Substitutions in a nanobody against an NlpC/P60 domain-containing protein from Coriobacteriales

Target sequence: MLAERGLLMQAPDGTRRNRNRSHQHFEHTRDAQQTNVIEAEPLTIYHQQAWRAVDPERKPQALMDASARQRDLVALAHATPAAEADQCAAWVERVFLRMGLGVVTGDASALYHAWCQSSDTRCLRVGMIVAVPAHPYGAGGRSWGHVGLYLGDSRVRHCTDGRLVDAPFELWASVYGVMAEPRWGWLGGIALGS

Starting nanobody, numbered sequentially along the chain: QVQLVESGGGLVQAGGSLRLSCAASGRTFSKYNFGWFRQAPGKEREFVAAIIAIGGITYYADSVKGRFTISRDNAKNTVYLQMNSLKPEDTAVYYCAAKEPPTMLLSAKGYDYWGQGTQVTVSS

This is the structural model for those sequences.
């Protein structure tokens, strides 16, 4: 249960997970041919930028001033394996459950509406969830949204496409906030620190 | 506080190309997300394309994918919309819009600053 999964993909520096697993480029069969007008998918570029900007092995400086419960949550965020694709909320809820803070359920949109009352970055704290109620990526994102955990120092950890990814907060908010305003708050209403 | 001025609109035959420019004045051009919207007479303003400040990631309405390209040039404080393979249905006033992140990029309500628009007319 504590085995780390969804590590930063097996990508070298400056790349993301195994990128060429699909034929996203030209192939000479006519029915699936990609053209020279193919724009990089927004999430593909997001992952590339996140890998370049964040070293997930470096501890955030904000943890030095964090409460014991905030530090414990961050440690469990690093120790909790990725959930399956489309299960970003399940990963966050599992981290919270492993903290011993009770059972909180719902998809990311439900968590957003129930617990995320702030859009002011001055109120953002280590251990808060950050969420959007809808986004355009993948088949269900418009219905169930997306959620991650704020780790401090402008870093968000989230489970996406079956993997754990750390990204700068501004990048995460820009990419996932394309349909709805990102908001944050304490999961379950349980403040972990100040 | 940014001011936006569109240019490059005009009359073009179907199948043709046109490049719209949106010159931004004011400070911190590089911090803004930009979008292009269009409005035909009697219709609601609709999303066309957007480009975010971080990473240069782009978004397109399904009706323009593969034909239109949004880009930005931070040195010239200008956003572009290259429009290829134009159709009569593309006839509209095109608007440039801007907001600092976070931005609801796909909705006109997500933007704080707007240009006055430039007319694009595609004849058959």
């Amino acid at each position: 249960m504590l085995a780390e999964r969804g590590l930063l993909m097996q990508a070298p520096d400056g790349t993301r997970r195994n990128r060429n697993r699909s034929h996203q480029h030209f192939e000479h069969t006519r029915d699936a041919q990609q053209t020279n007008v193919i724009e990089a998918e927004p999430l593909t570029i997001y992952h590339q930028q996140a890998w370049r900007a964040v070293d997930p092995e470096r501890k955030p400086q904000a943890l030095m001033d964090a409460s014991a419960r905030q530090r414990d949550l961050v440690a469990l965020a690093h120790a909790t394996p990725a959930a399956e694709a489309d299960q970003c909320a399940a990963w966050v809820e599992r981290v919270f459950l492993r903290m011993g803070l009770g059972v909180v359920t719902g998809d990311a949109s439900a968590l957003y509406h129930a617990w995320c009352q702030s859009s002011d970055t001055r109120c953002l704290r280590v251990g808060m969830i950050v969420a959007v109620p809808a986004h355009p990526y993948g088949a269900g994102g418009r219905s169930w949204g997306h959620v991650g955990l704020y780790l401090g120092d402008s870093r968000v950890r989230h489970c996406t496409d079956g993997r754990l990814v750390d990204a700068p907060f501004e990048l995460w908010a820009s990419v996932y906030g394309v349909m709805a305003e990102p908001r944050w708050g304490w999961l379950g209403g349980i403040a972990l620190g100040s | 506080q940014v001011q936006l001025v569109e240019s490059g609109g005009g009359l073009v035959q179907a199948g043709g190309s046109l490049r719209l420019s949106c010159a931004a004045s004011g400070r911190t051009f590089s911090k803004y997300n930009f979008g292009w919207f269009r409005q035909a007479p009697g219709k609601e303003r609709e999303f066309v394309a957007a480009i975010i400040a971080i990473g240069g990631i782009t978004y397109y309405a399904d009706s323009v994918k593969g034909r239109f390209t949004i880009s930005r040039d931070n040195a010239k404080n200008t956003v572009y919309l290259q429009m290829n393979s134009l159709k009569p249905e593309d006839t509209a006033v095109y608007y440039c819009a801007a907001k600092e992140p976070p931005t609801m990029l796909l909705s006109a309500k997500g933007y704080d600053y707007w240009g006055q628009g430039t007319q694009v007319t595609v004849s058959s």

Nothing here is measured: every structure and every effect on binding is a computed prediction.

1. The binder's L105, in CDR3, rests against the target's V178, and their backbones share a hydrogen bond. True or false: L105F would outperform the starting design in binding the target. False, it is predicted to underperform. The variant has no reliable modelled pose, so its contacts are unknown, but a rigid ring may fit less well than leucine beside the paired backbones. The starting design remains the parent sequence, the best so far.

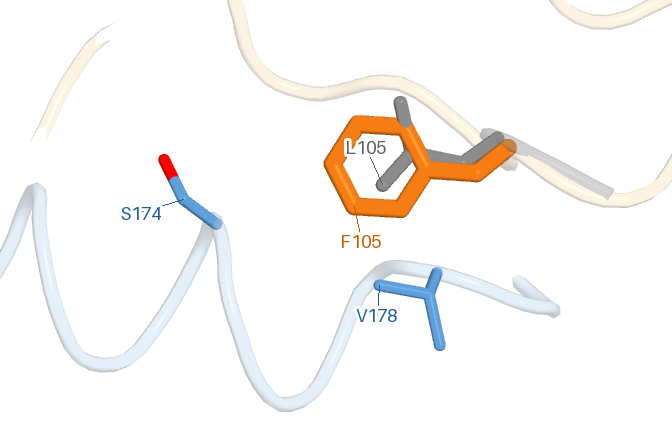
L105F is overlaid on the earlier pose near S174 and V178, with the old side chain in gray, the new one in orange and target residues in blue. Dashes in these pictures mark polar contacts in a single prediction; some don't hold up in repeat predictions, and the text doesn't count them.

2. The binder's M104, also in CDR3, lies against the target's M179 and A180. Rate M104A as positive, negative or null for affinity. Positive, most likely, according to the prediction. Alanine keeps the contact with A180 and gives up M179, which suggests that a small side chain sits more easily against this target loop than a long one. M104A joins the parent sequence.

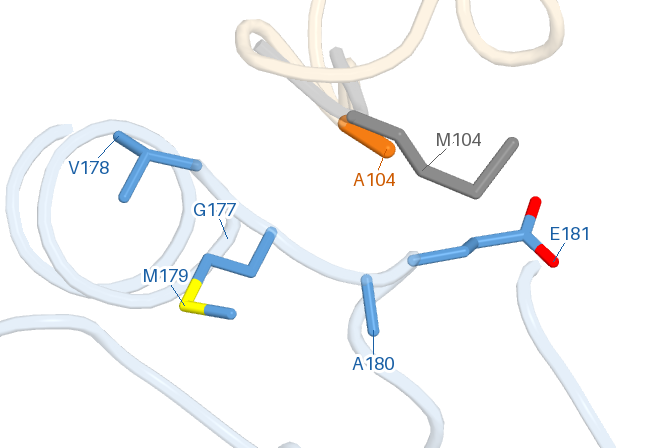
M104A is shown with the target's G177 through E181.

3. In CDR2, Y59 touches the target's P42, Y137 and V178 and hydrogen-bonds to Y137, while P102 in CDR3 meets the target's P182. Could Y59W/P102Y cost the binder some of its grip? No, the predicted grip tightens. W59 keeps the hydrogen bond and lies against P42, V175 and V178. Y102 spreads across the target's T121, F169, E170, A173 and P182 and hydrogen-bonds to E170, and the binder's A104 now reaches M179. Broader aromatic coverage may explain the gain, though neither substitution can be credited alone. Both carry forward.

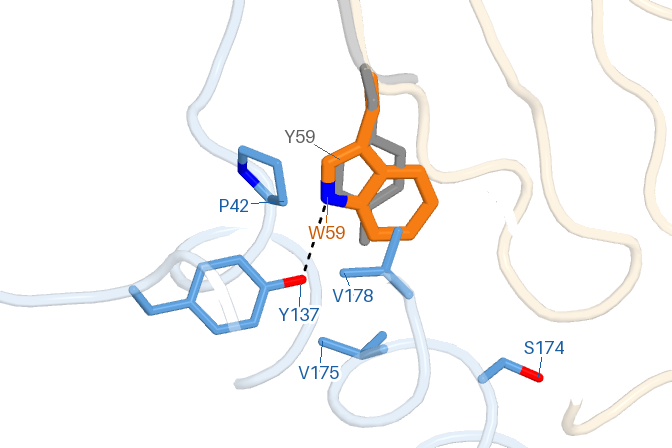
Y59W is shown with the target's P42, Y137, S174, V175 and V178.

4. In CDR2 of the parent sequence, T58 only grazes the target's P42, while W59 contacts P42, V175 and V178 and hydrogen-bonds to Y137. Tell me whether T58W/W59F leaves binding better or worse. Much worse, by prediction. The binder shifts, placing W58 against the target's E39 and F59 against L7, P42, Y137 and V178. Its L106 gains M179, but its G55 loses a backbone hydrogen bond to Q49. Phenylalanine cannot hydrogen-bond to Y137 as tryptophan does, which may matter, as may the bulk at 58. Neither substitution is kept.

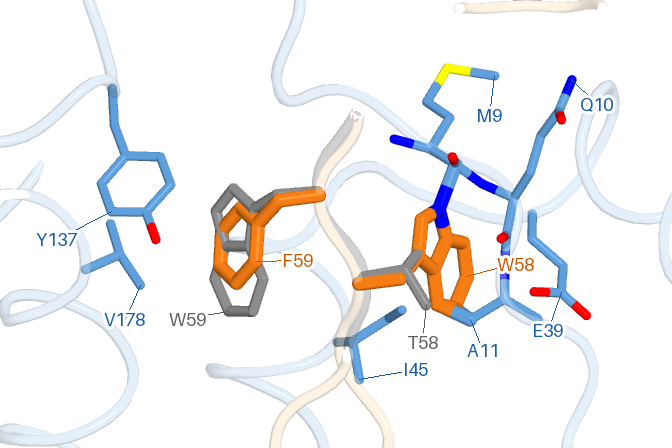
T58W/W59F is shown near the target's E39, I45, Y137 and V178, with the old binder overlaid on the new pose.

5. The backbone of the binder's G55, in CDR2, hydrogen-bonds to the target's Q49. State how G55F alters the interaction. The predicted interaction is greatly diminished, and no dependable pose emerges. Glycine takes up very little room, so one possibility is that the loop, with its present neighboring residues, cannot accommodate a ring. The parent sequence is unchanged.

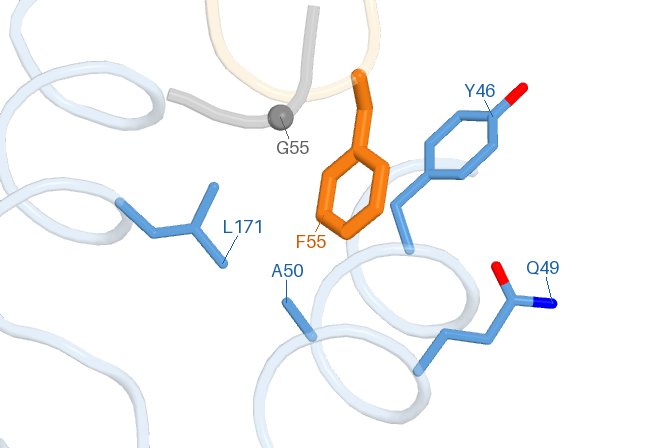
G55F is shown with the target's Y46, Q49, A50 and L171.

6. Near G55 and its bond to the target's Q49, the binder's I57 rests on the target's P42, I45 and Y46. Is it correct to say that G55F/I57L outperforms the parent sequence? Correct; it is predicted to bind better. In a shifted pose, F55 takes over the target's E170 and L171 from the binder's I54, and L57 contacts I45. The binder's W59 and Y102 gain S174 and its T103 gains G177, while W59 leaves V175. Since G55F alone fares badly, leucine, which branches farther from the backbone than isoleucine, may let the loop settle with the ring in place. I57L is never tested alone. Both are kept.

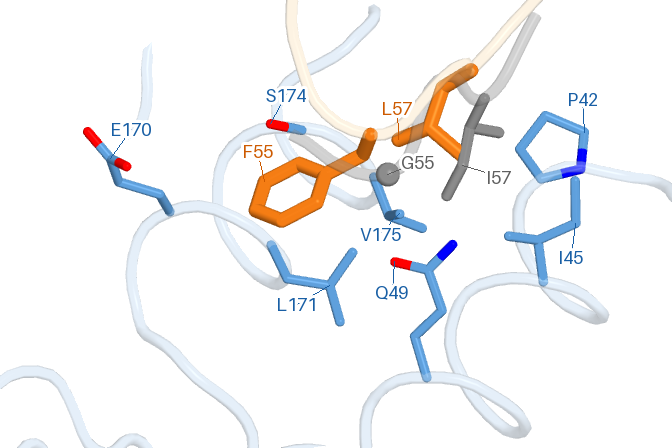
G55F/I57L is shown with the target's P42, I45, Q49, E170, L171, S174 and V175.

7. The binder's Y102 now lies against A173 and S174 on a target helix. True or false: Y102R would outperform the parent sequence. False, it is expected to underperform by a wide margin, and its placement is uncertain. Although the acidic E170 is nearby on the target, a flexible, charged chain is probably a poor replacement for a flat ring over these small residues. Y102 stays.

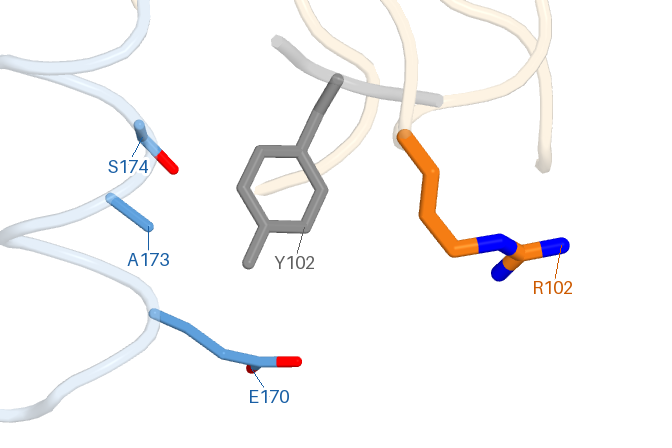
Y102R is overlaid on the earlier pose beside the target's E170, A173 and S174.

8. The binder's T58 makes only glancing contact with the target's P42. Rate T58Y as positive, negative or null for affinity. Strongly negative, most likely: the prediction yields no trustworthy pose. Such a slight original contact does not explain the loss, although the result with T58W/W59F also fits a poor tolerance for large rings here. T58 is retained.

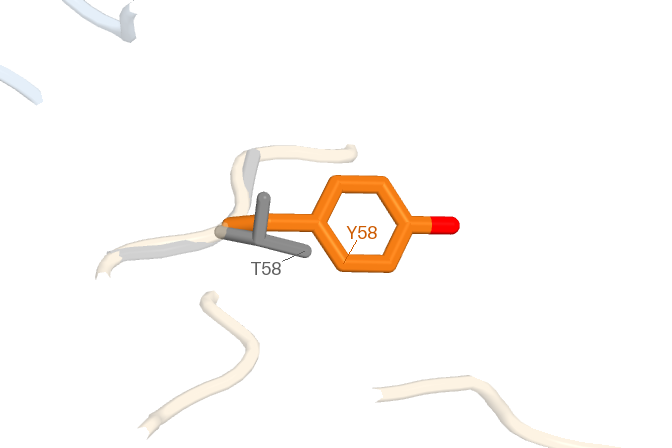
T58Y is overlaid on the earlier pose, with no target residue close enough to be drawn.

9. The binder's L105 still touches the target's V178 and pairs with its backbone. Could L105R cost the binder some of its grip? Yes, the predicted grip loosens sharply, and the variant cannot be placed reliably. A charged group is an unfavorable partner for valine. Taken with L105F, this suggests that the site prefers a nonpolar side chain of leucine's size and shape. L105 remains.

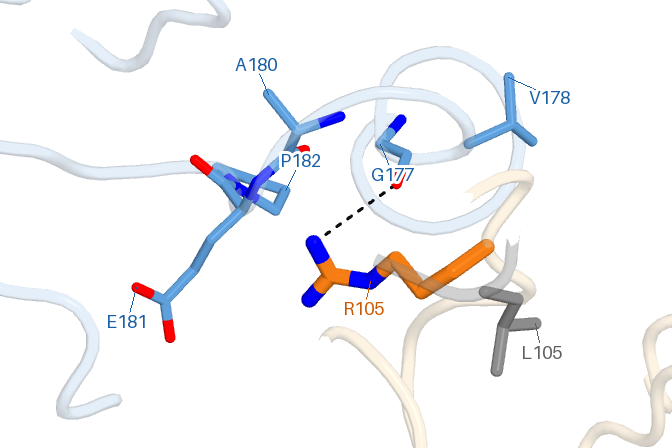
L105R is shown with the target's G177, V178, A180, E181 and P182.

10. The binder's I54, in CDR2, now just brushes the target's E170 and S174. Tell me whether I54K leaves binding better or worse. Better, in the prediction. K54 lies along E170 and forms a salt bridge with it. The pose adjusts, bringing the binder's F55 onto Q49 and S174 and its L57 onto P42. The gain plausibly comes from replacing an underused hydrophobic residue with a complementary charge, helped by the added CDR2 contacts. I54K enters the parent sequence.

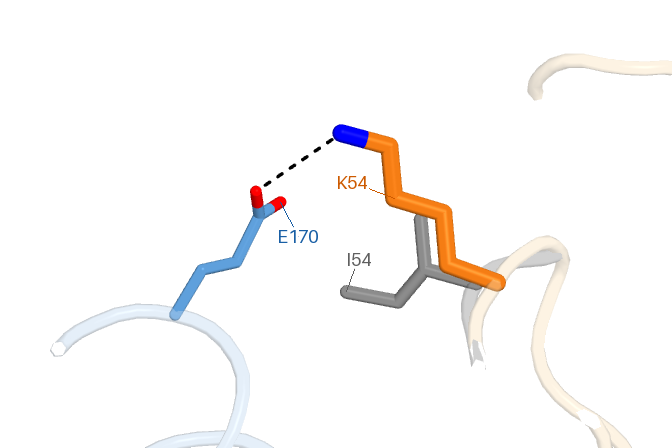
I54K is shown with the target's E170, with the old binder overlaid on the new pose.

11. The binder's Y102 covers the target's E170, A173 and S174, while its A104 touches A180 and makes a backbone hydrogen bond with G177. State how Y102F/A104T alters the interaction. It is markedly diminished in the model. The binder moves: F102 keeps E170 and A173 but not S174, and T104 meets M179 without the G177 bond. The binder's I52 gains S174, but L57 loses V175, and T103 loses G177 and P182. Either the missing hydroxyl at 102 or the branching at 104 could unsettle CDR3. Both substitutions are dropped.

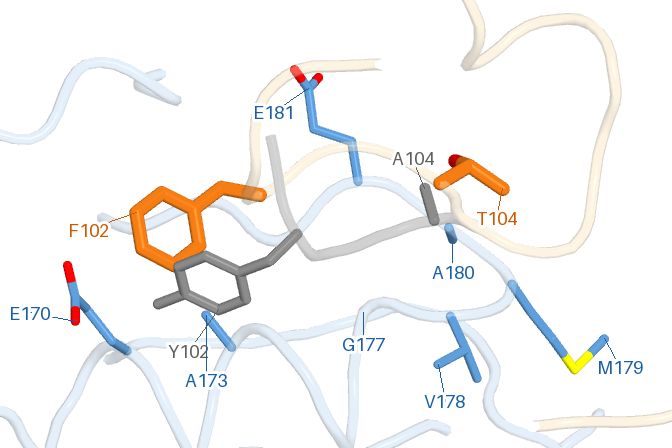
Y102F/A104T is shown near the target's E170, A173 and G177 through E181, with the old binder overlaid on the new pose.

12. The binder's A104 sits against the target's A180, with its backbone bonded to G177. Is it correct to say that A104F outperforms the parent sequence? Incorrect; its computed binding is far weaker. F104 touches both M179 and A180, but the pose shifts and its backbone bonds with V178 instead. The ring seems to gain contact at the expense of the loop's original alignment. Alanine stays.

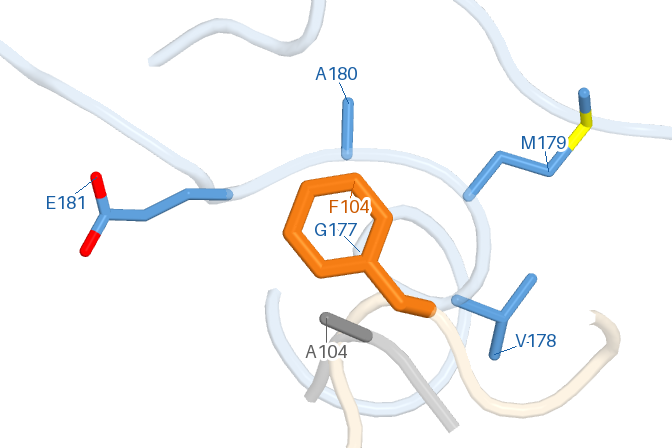
A104F is shown with the target's G177 through E181.

13. Start again from the binder's A104, with its A180 contact and backbone bond to the target's G177. True or false: A104W would outperform the parent sequence. False, it is predicted to fall far short. W104 preserves the G177 bond, lies against M179 and A180, and adds a hydrogen bond to the backbone of M179. These contacts do not account for the loss, but methionine and phenylalanine also rank below alanine, so size is the likely problem. A104W is set aside.

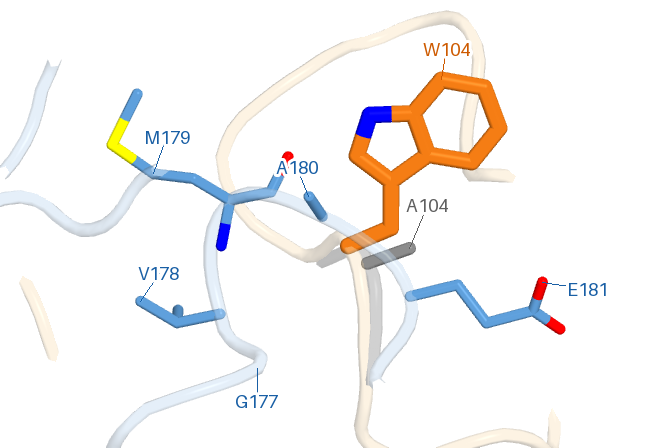
A104W is shown with the target's G177 through E181.

14. In CDR2, G56 scarcely reaches the target's I45, and in CDR3, Y102 rests on the target's E170, A173 and S174. Rate G56P/Y102F as positive, negative or null for affinity. Very negative, going by the prediction. In an altered pose, P56 meets Q49, F102 contacts F169, E170, A173 and P182, and W59 gains V175. However, the binder's F55 loses S174 and its backbone bond to Q49, and T103 loses G177. Proline may constrain CDR2, but Y102F is also part of the poor variant in trial 11, so the cause is unresolved. Neither carries forward.

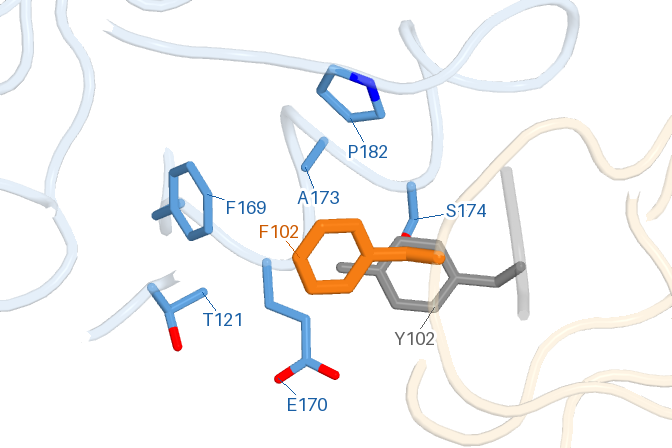
Y102F is shown with the target's T121, F169, E170, A173, S174 and P182.

15. The binder's W59 lies against the target's P42 and V178 and hydrogen-bonds to Y137. Could W59V cost the binder some of its grip? Yes, the expected grip is much looser, with no convincing pose. Valine has no side-chain hydrogen-bonding group and is probably too short to span these separate parts of the target. W59 is kept.

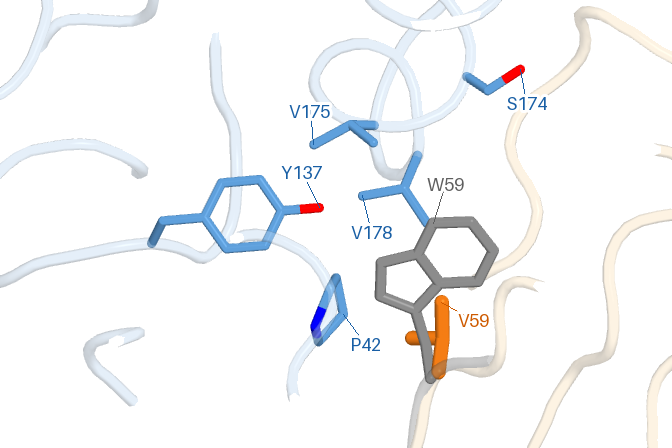
W59V is overlaid on the earlier pose among the target's P42, Y137, S174, V175 and V178.

16. The binder's L57 contacts the target's P42, I45 and V175, alongside W59 with its P42 and V178 contacts and its bond to Y137. Tell me whether L57W/W59L leaves binding better or worse. Far worse, as modelled, and the binder's position is uncertain. The swap preserves composition, but it may crowd position 57 while removing the ring and hydrogen bond at 59. The two effects cannot be separated, and the parent sequence stands.

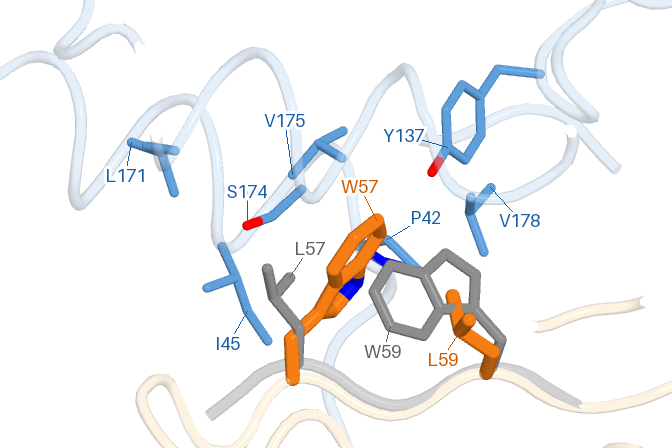
L57W/W59L is overlaid on the earlier pose near the target's P42, I45, Y137, V175 and V178.

17. The binder's K54 forms a salt bridge with the target's E170, and its W59 touches P42 and V178 and bonds to Y137. State how K54I/W59Y, which restores the starting residues at these positions, alters the interaction. The predicted interaction is substantially diminished. Y59 keeps the same partners as tryptophan, while I54 contacts E170 and L171 without a salt bridge. As the pose shifts, the binder's Y102 gains F169, but F55 loses E170, S174 and its backbone bond to Q49. Losing lysine probably contributes, given trial 10, though W59Y may also play a part. Neither is adopted.

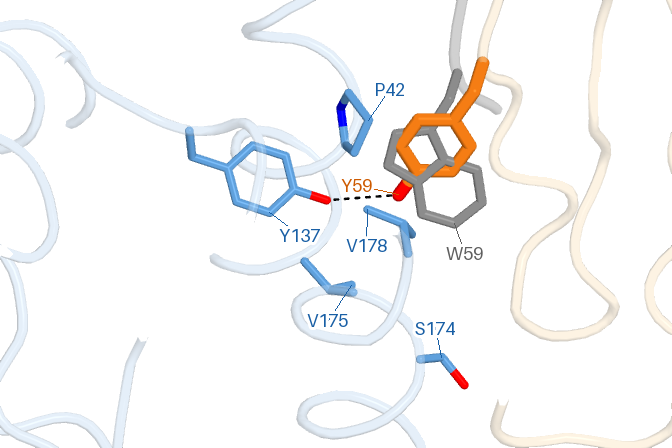
W59Y is shown with the target's P42, Y137, S174, V175 and V178.

The best design is the parent sequence from trial 10, carrying I54K/G55F/I57L/Y59W/P102Y/M104A. It has a confidently modelled interface and is predicted to bind far better than the starting nanobody.

Final sequence: QVQLVESGGGLVQAGGSLRLSCAASGRTFSKYNFGWFRQAPGKEREFVAAIIAKFGLTWYADSVKGRFTISRDNAKNTVYLQMNSLKPEDTAVYYCAAKEPYTALLSAKGYDYWGQGTQVTVSS

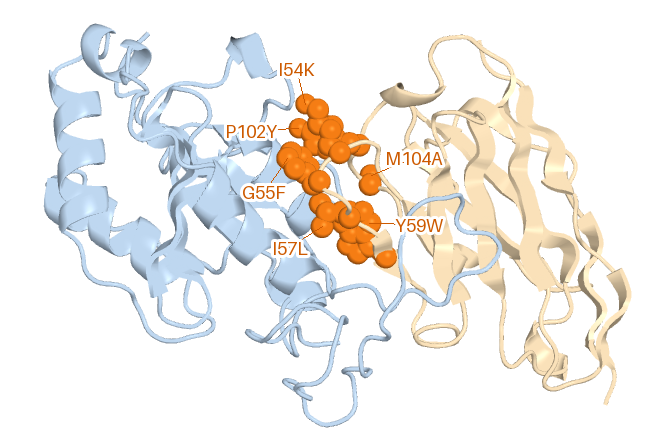
The final complex has the target in pale blue, the binder in pale orange and the side chains that differ from the start as orange spheres.

Against this target, the predictions favor a CDR2 that combines charge pairing with hydrophobic contact. Lysine at binder position 54 pairs with the target's E170. Phenylalanine at 55 covers Q49, E170, L171 and S174, but is favored only together with leucine at 57, which meets P42, I45 and V175. Position 59 appears to need an aromatic side chain that can hydrogen-bond to Y137 while spanning P42 and V178, as tryptophan does. The binder's T58 and framework Y60 hydrogen-bond to the target's E39.

In CDR3, the predictions favor tyrosine at 102, over the target's E170, A173 and S174, followed by a close fit along the target's G177 to P182. The binder's T103 touches G177 and P182, A104 and L105 make backbone hydrogen bonds with G177 and V178, and L106 rests on V178 and M179. Position 104 does best small, and 105 as leucine.

The predictions argue against bulk at binder positions 58 and 104, valine at 59, arginine at 102, and phenylalanine or arginine at 105. P56, W57, F59, L59, F102 and T104 appear only in poorly performing pairs, so they are suspect but not individually ruled out. Added contacts alone do not ensure better predicted binding here.